# Replacements in a nanobody directed at a Ferrimonas dehydrogenase

The target, an FAD/FMN-containing dehydrogenase from Ferrimonas or one domain of it, had the sequence: MKKYLVAAALSAATVFPAAALEMGQPLPYLTLEDQHGGAHSLTGNVHTLLFTRDKGGSDVASAALDGVEQAQLEAKQVVYVADISIMPSIITSMFALPKMRKQPWLTLMDDKGDATANFPHQTNEVTMVRFENGNVADIQYFSDGAELKTALAL

The starting nanobody had the sequence: QVQLVESGGGLVQTGGSLRLSCAASGRTFSRLPMGWFRQAPGKEREFVSSISPGGIIVFYANSVKGRFTISRDNAKNTVYLQMNSLKAEDTAVYYCAAKRNSFGTFSRAAEADYWGQGTQVTVSS

Here is the predicted structure of the unmutated complex.
């Protein structure tokens, strides 16, 4: 077989890999906006990250958080992140955002889907990621809000 | 009835570091978002950084992002601002602030309900 030497001069494009939530990996650096337009960065103090990528998952999360205020989530060190990129922007602006703005908890939104592209996900479920010492220690999926609420000890 | 007292201000050279502390008194410190604002002479008070009650989320002004780190120790009722790679433009009085009846972070001075007295930071070139 002929050996080809290809000297490619690659311009160094600074590519930040999409954040991954895998067992043993640290919480990735993320800055996302909440439903009120406030920008937030996650810290190593997050013990539980809830993630949803679709309406079915968000309905499970909303059922789990029914009657829960952000102060309780802060006390349990729980953060909620939603990839809302699969909804048409008109649906987001007309229905989802107004509803989320009335909720007493913060939803950190990935509106383009890039920041959370590599997050573990199952259709119509909430991904619950637990951290120990800043590293992923457990990943679970919930299709029932009451079971998720119990798992969060809320 | 929250009292906030800043410390750690001083004179530092460009490129240097300084750590500000804000000691809080009152029974609800761990339930309040906390923040740092600064005011240079002749300018409006501007947002620097804020941190949620549990410390799980933070927010930074673009001018300090990557250089400043906010943290809190709820057992000591203290919020910190670690300031690295200081520039002349960082010269200001730095104020600790807290907001009532809130969940996450905040970024507008009008949102703050409690203020400290301020501590002077001067960055010399």
């Amino acid at each position: 077989m002929k050996k080809y030497l290809v000297a490619a001069a690659l311009s160094a494009a600074t590519v930040f890999p999409a954040a991954a939530l895998e067992m043993g990996q640290p919480l990735p650096y993320l800055t996302l906006e909440d439903q009120h337009g406030g920008a937030h960065s996650l810290t190593g103090n997050v013990h539980t990250l809830l993630f949803t990528r679709d309406k079915g998952g968000s309905d499970v999360a909303s059922a789990a958080l029914d009657g829960v205020e952000q102060a309780q989530l802060e006390a349990k060190q729980v953060v909620y992140v939603a990839d809302i990129s699969i909804m048409p922007s008109i649906i987001t602006s007309m229905f989802a955002l107004p509803k989320m703005r009335k909720q007493p908890w913060l939803t950190l939104m990935d509106d383009k889907g890039d920041a959370t592209a590599n997050f573990p996900h199952q259709t119509n479920e909430v991904t619950m990621v637990r951290f120990e010492n800043g590293n992923v220690a457990d990943i679970q999926y919930f299709s029932d809000g009451a079971e998720l609420k119990t798992a969060l000890a809320l | 009835q929250v009292q906030l007292v800043e410390s750690g201000g001083g004179l530092v050279q460009t490129g240097g570091s300084l750590r500000l502390s804000c000691a809080a008194s009152g029974r609800t410190f761990s339930r309040l978002p906390m923040g740092w604002f600064r005011q240079a002479p002749g300018k409006e008070r501007e947002f620097v950084s804020s941190i949620s009650p549990g410390g799980i989320i933070v927010f930074y002004a673009n001018s300090v992002k990557g250089r400043f780190t906010i943290s809190r120790d709820n057992a000591k009722n203290t919020v910190y601002l670690q300031m690295n790679s200081l520039k002349a433009e960082d010269t200001a009085v730095y104020y600790c602030a807290a907001k009532r009846n809130s969940f996450g972070t905040f970024s507008r001075a009008a949102e703050a309900d409690y203020w400290g007295q301020g501590t002077q930071v001067t960055v010399s070139s």

Residues were numbered sequentially along each chain, without an antibody scheme. All structures and binding effects were model predictions, and experiments might show something different.

The target's site comprised a strand from Gly37 to Leu42, the following loop with Thr43 and Asn45, and a helix bearing Gln70, Ala71 and Glu74. In the nanobody's CDR2, Ile56 and Val58 paired their backbones with target Thr43 and Ser41, while Ser52 and Gly54 hydrogen-bonded to target Glu74. In CDR3, Phe103 met target Gln70 and Thr105 met target His40. Each candidate was built on and compared with the template, the best design so far.

## Tyrosine in place of Phe59

Tyrosine in place of Phe59 left predicted binding about the same, and the template stood. Both rings rested against target Ala39, and the added hydroxyl gained no evident partner.

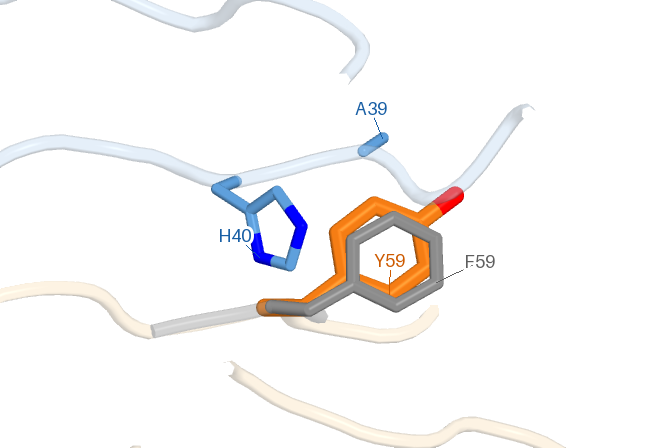
Tyrosine (orange) in place of Phe59 (gray), with target Ala39 and His40 (blue). Throughout, dashed lines are the polar contacts of just the one model drawn; only those that persist from model to model count as bonds in the text.

## Asparagine in place of Gly54, serine in place of Gly104

This pair scored far below the template. Gly54 had hydrogen-bonded through its backbone to target Glu74, and Gly104 had grazed target Leu106. The candidate could not be placed reliably; perhaps one of these positions lacked room for a side chain.

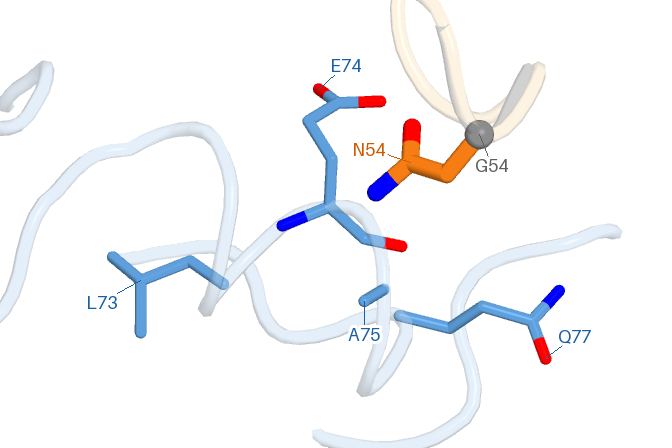
Asparagine in place of Gly54, overlaid on the template's pose, near target Glu74 and Gln77.

## Glutamate in place of Gly55, proline in place of Ile56

These replacements were predicted to destabilize the complex greatly, leaving its geometry uncertain. Both original residues had made backbone hydrogen bonds to target Thr43. Proline lacks an amide hydrogen and may have broken that pairing, although glutamate could also have contributed.

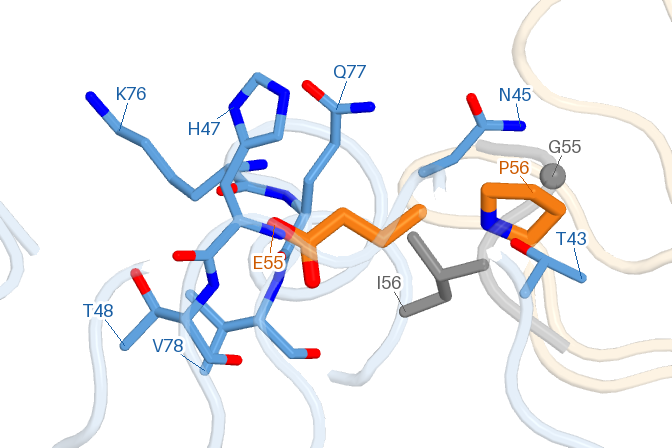
Glutamate and proline in place of Gly55 and Ile56, overlaid on the template's pose, near target Thr43 and Asn45.

## Phenylalanine in place of Ile56, leucine in place of Phe59

Together, these were predicted to weaken binding sharply. Ile56 had nestled among target Asn45, Val46, Glu74 and Gln77, with Phe59 against target Ala39. No dependable arrangement emerged, possibly because a rigid ring crowded the space around position 56.

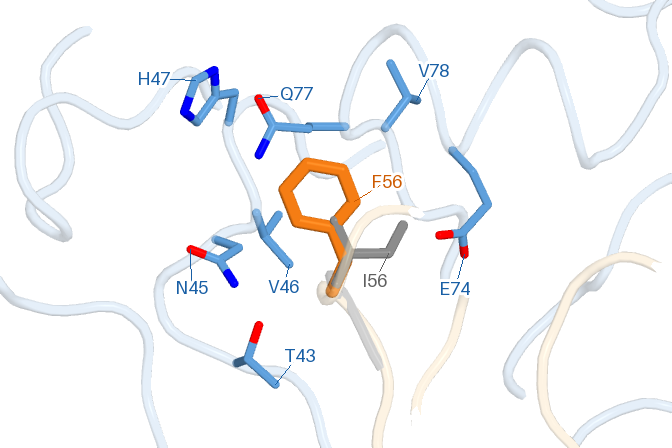
Phenylalanine in place of Ile56, overlaid on the template's pose, near target Val46, Glu74 and Gln77.

## Glutamine in place of Val58

This single replacement scored far below the template. Valine had paired its backbone with target Ser41 and lain against Ser41 and Thr43, whereas the candidate had no trustworthy placement. A β-branched residue favors an extended backbone, which may have supported the pairing.

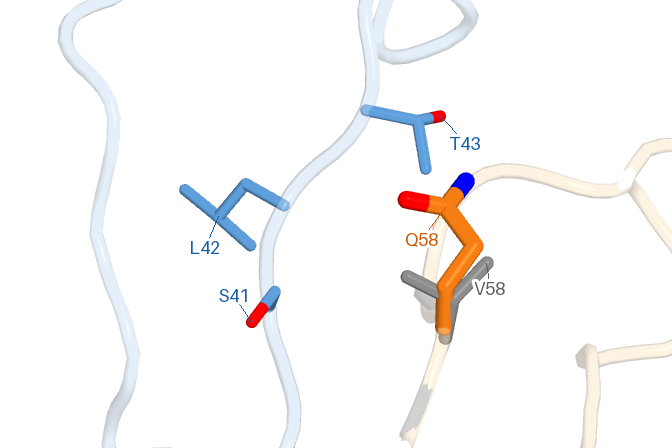
Glutamine in place of Val58, overlaid on the template's pose, beside target Ser41 and Thr43.

## Valine in place of Pro53

Valine here scored about level with the template and was not retained. Proline had leaned on target Glu74, which valine only brushed, suggesting that this contact mattered little.

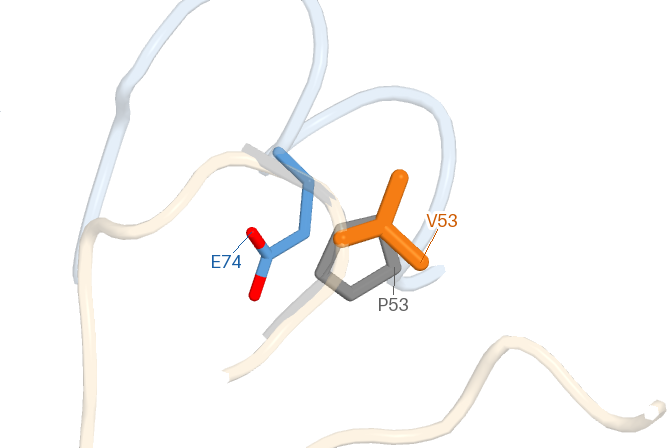
Valine in place of Pro53, beside target Glu74.

## Phenylalanine in place of Ile56

Alone, this replacement was predicted to diminish binding severely. Isoleucine's hydrogen bonds to target Thr43 and its fit between loop and helix gave way to an uncertain complex. The aromatic residue was thus sufficient to account for the earlier loss alongside Leu59.

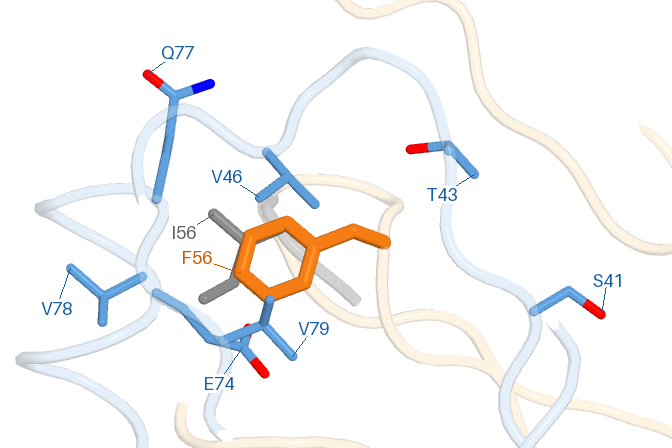
Phenylalanine in place of Ile56, among target Thr43, Val46, Glu74 and Gln77.

## Tryptophan in place of Gly54, asparagine in place of both Ile57 and Phe103

This candidate was predicted to bind far more weakly and could not be positioned with confidence. The original residues had contacted target Glu74, His40 and Gln70, respectively. Either the added bulk or the loss of nonpolar surface could have been responsible.

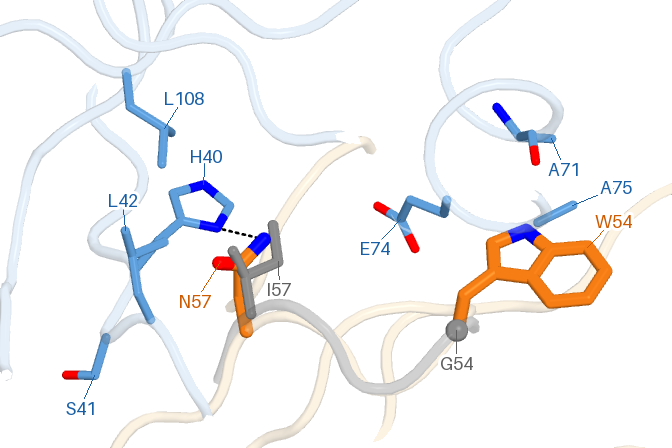
Tryptophan and asparagine in place of Gly54 and Ile57, with target His40, Leu42 and Glu74.

## Leucine in place of Pro53, threonine in place of Gly55

Predicted binding was essentially unchanged by this pair, so the template remained. Leu53 reached target Ala71 as well as Glu74. Thr55 kept the backbone bond to target Thr43 and still hydrogen-bonded to Asn45, though no longer through its own backbone. The extra helix contact brought no net gain.

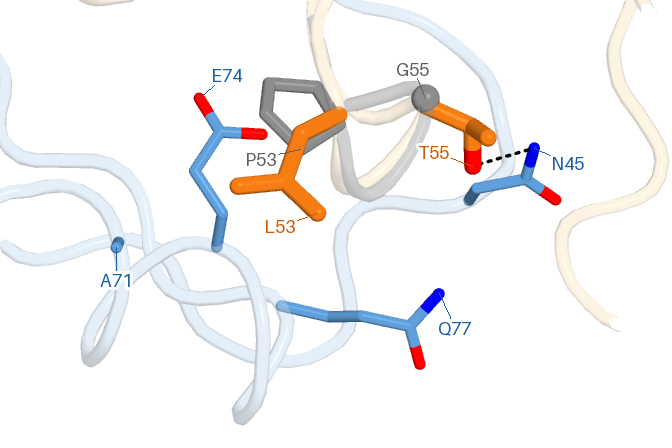
Leucine and threonine in place of Pro53 and Gly55, with target Asn45, Ala71 and Glu74.

## Leucine in place of Pro53, histidine in place of Ser102

This pair was predicted to strengthen binding, and the candidate became the template. Leu53 again added target Ala71, while His102 lightly touched target Gln70 and Ala71, where serine had made no lasting contact. Both may have helped cover the helix. Leucine's earlier neutral result pointed toward histidine, but neither was tested alone.

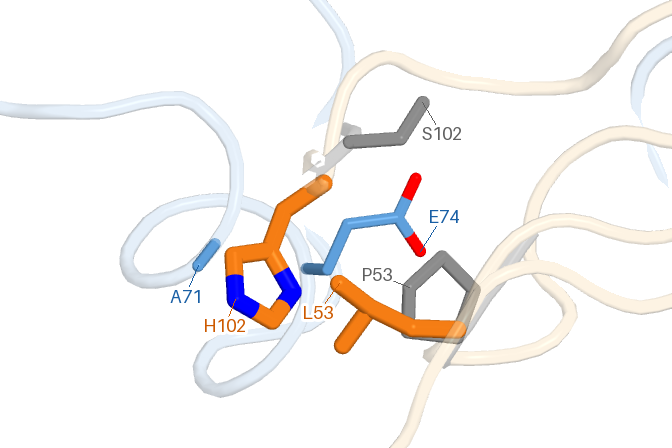
Leucine and histidine in place of Pro53 and Ser102, near target Ala71 and Glu74.

## Proline in place of Ser52, threonine in place of both Gly55 and Gly104

The combination scored far below the new template, with no reliable binding geometry. Proline could not supply Ser52's hydrogen bond to target Glu74, and Thr104 added bulk where glycine had skimmed target Gln70 and Leu106. Thr55, tolerated earlier, seemed a less likely cause.

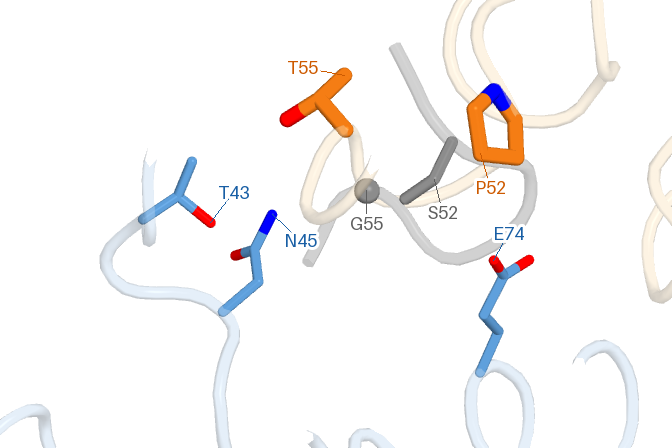
Proline and threonine in place of Ser52 and Gly55, with target Thr43, Asn45 and Glu74.

## Aspartate in place of Ser52, threonine in place of Val58, valine in place of Thr105

These replacements were predicted to destabilize the complex greatly, and the new contacts could not be established. Aspartate may have repelled target Glu74, serine's former partner. Val105 lacked a hydroxyl to bond with target His40, and Thr58 added polarity where valine had met the target strand.

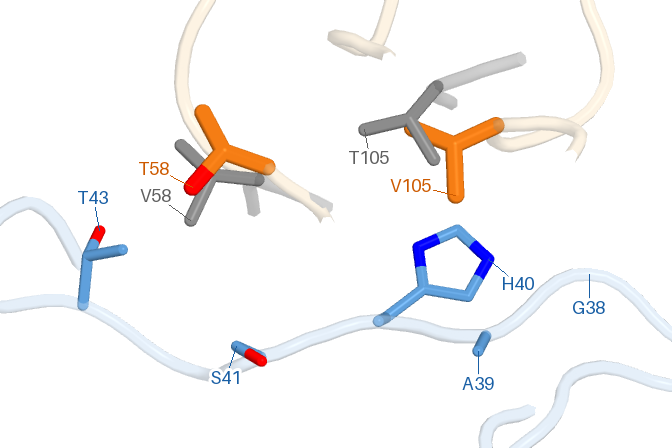
Threonine and valine in place of Val58 and Thr105, with target His40, Ser41 and Thr43.

## Leucine in place of Ile57

This replacement was predicted to boost binding and was carried forward. Both isomers lay against target His40, while binder Thr105 lost its packing with that residue. Leucine's different branching may have fitted better, but the contacts did not explain the gain.

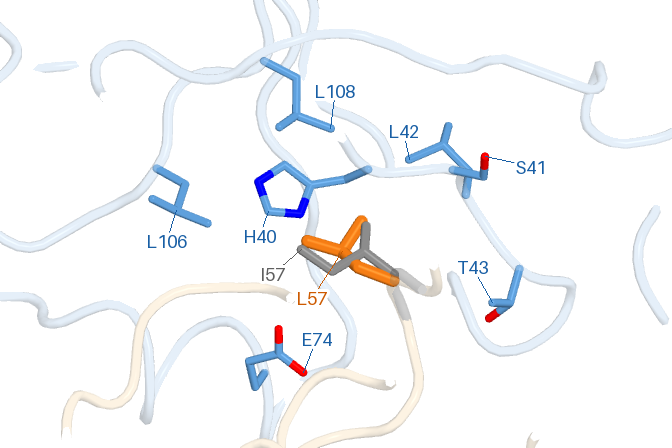
Leucine in place of Ile57, with target His40, Leu42, Leu106 and Leu108.

## Leucine in place of Ile56, proline in place of Gly104

The resulting candidate was predicted to bind much more weakly. Leu56 kept isoleucine's contacts and added target Val78, and Pro104 pressed against target His40 and Leu106, which glycine had only grazed. The added contacts did not account for the loss, which might have reflected loop strain.

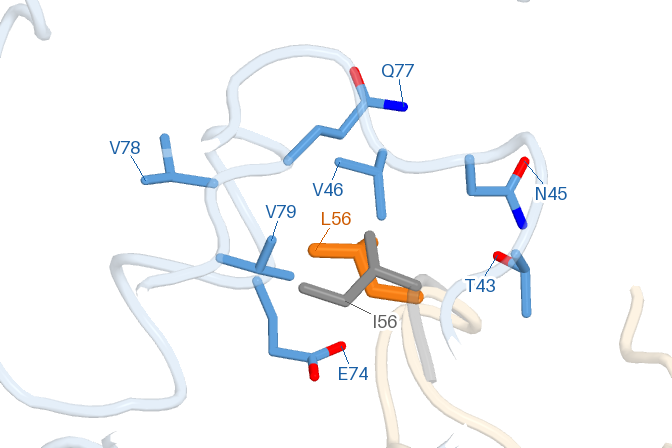
Leucine in place of Ile56, among target Val46, Gln77 and Val78.

## Methionine in place of Ile56, histidine in place of Gly104

This pair scored far below the template. Met56 reached further, to target Val78 and Val79, and His104 settled against target Leu106. Binder Gly54 gained a hydrogen bond to target Gln77 and Thr105 regained its packing with target His40, while Phe103 lost contact with target Pro104. Broader contact again failed to explain the outcome.

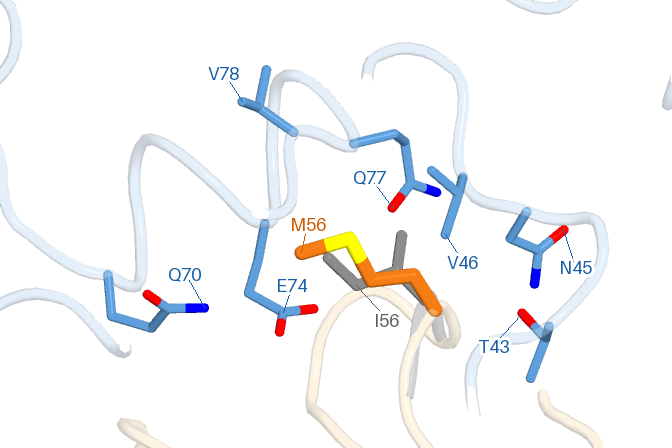
Methionine in place of Ile56, among target Val46, Glu74 and Val78.

## Arginine in place of Leu53, lysine in place of Gly55, tyrosine in place of Val58

These three were predicted to diminish binding greatly. Arg53 lost leucine's contact with target Ala71, Lys55 preserved the backbone bonds, and Tyr58 kept the strand pairing while adding target Leu42. Added charge or bulk may have been costly, but no single cause stood out.

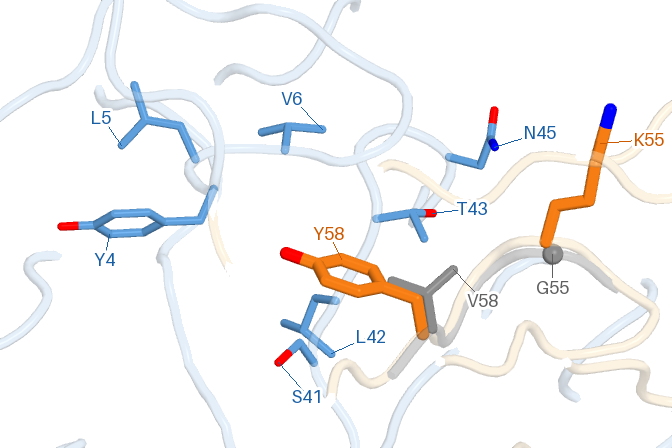
Lysine and tyrosine in place of Gly55 and Val58, with target Ser41, Leu42, Thr43 and Asn45.

## Lysine in place of Arg31, asparagine in place of Ser52, arginine in place of Thr105

These replacements were predicted to stabilize the complex, and all were kept. In CDR1, Lys31 formed a salt bridge with target Glu69, whereas arginine had lacked a steady partner. Asn52 retained the hydrogen bond to target Glu74 and also rested against it. Arg105 exchanged threonine's bonds to target Ala39 and His40 for one to the backbone of target Gly37.

Binder Leu53 and His102 also settled against target Gln70, although Ile56 lost target Val46 and Phe103 lost target Pro104. Closer engagement of the helix and its acidic residues plausibly outweighed these losses, but no replacement could be credited alone.

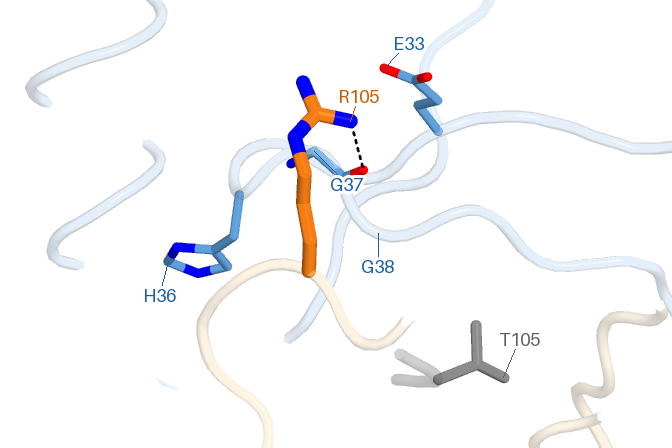
Arginine in place of Thr105, with the old binder overlaid on the new pose, near target Glu33, His36 and Gly37.

## The resulting design and the target's preferences

The best design carried Lys31, Asn52, Leu53, Leu57, His102 and Arg105. It scored far above the starting nanobody, and its interface was modelled with confidence.

Its sequence was: QVQLVESGGGLVQTGGSLRLSCAASGRTFSKLPMGWFRQAPGKEREFVSSINLGGILVFYANSVKGRFTISRDNAKNTVYLQMNSLKAEDTAVYYCAAKRNHFGRFSRAAEADYWGQGTQVTVSS

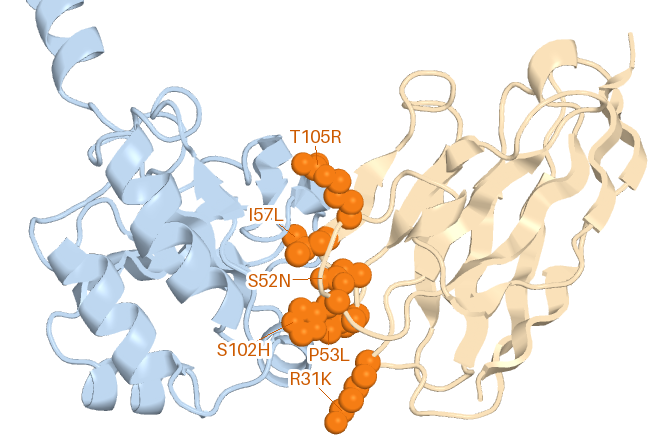
The final complex, with the target pale blue, the binder pale orange and side chains differing from the start as orange spheres.

The predictions favored an interface carried by CDR2, with backbone bonds from Gly54, Gly55, Ile56 and Val58 to target Glu74, Asn45, Thr43 and Ser41. Nonpolar, β-branched side chains suited binder positions 56 and 58, and leucine suited position 57, against target His40 and Leu42. In combinations, the predictions also favored a neutral hydrogen-bond donor at 52, leucine at 53 and histidine at 102 along the target helix, with lysine at 31 and arginine at 105 reaching target Glu69 and Gly37. Position 59 accepted either phenylalanine or tyrosine.

The clearest replacements to avoid were phenylalanine at 56 and glutamine at 58. Proline or aspartate at 52, and every replacement tried at Gly54 or Gly104, appeared only in much lower-scoring combinations, so their individual costs remained uncertain. Additional contacts alone did not ensure tighter predicted binding.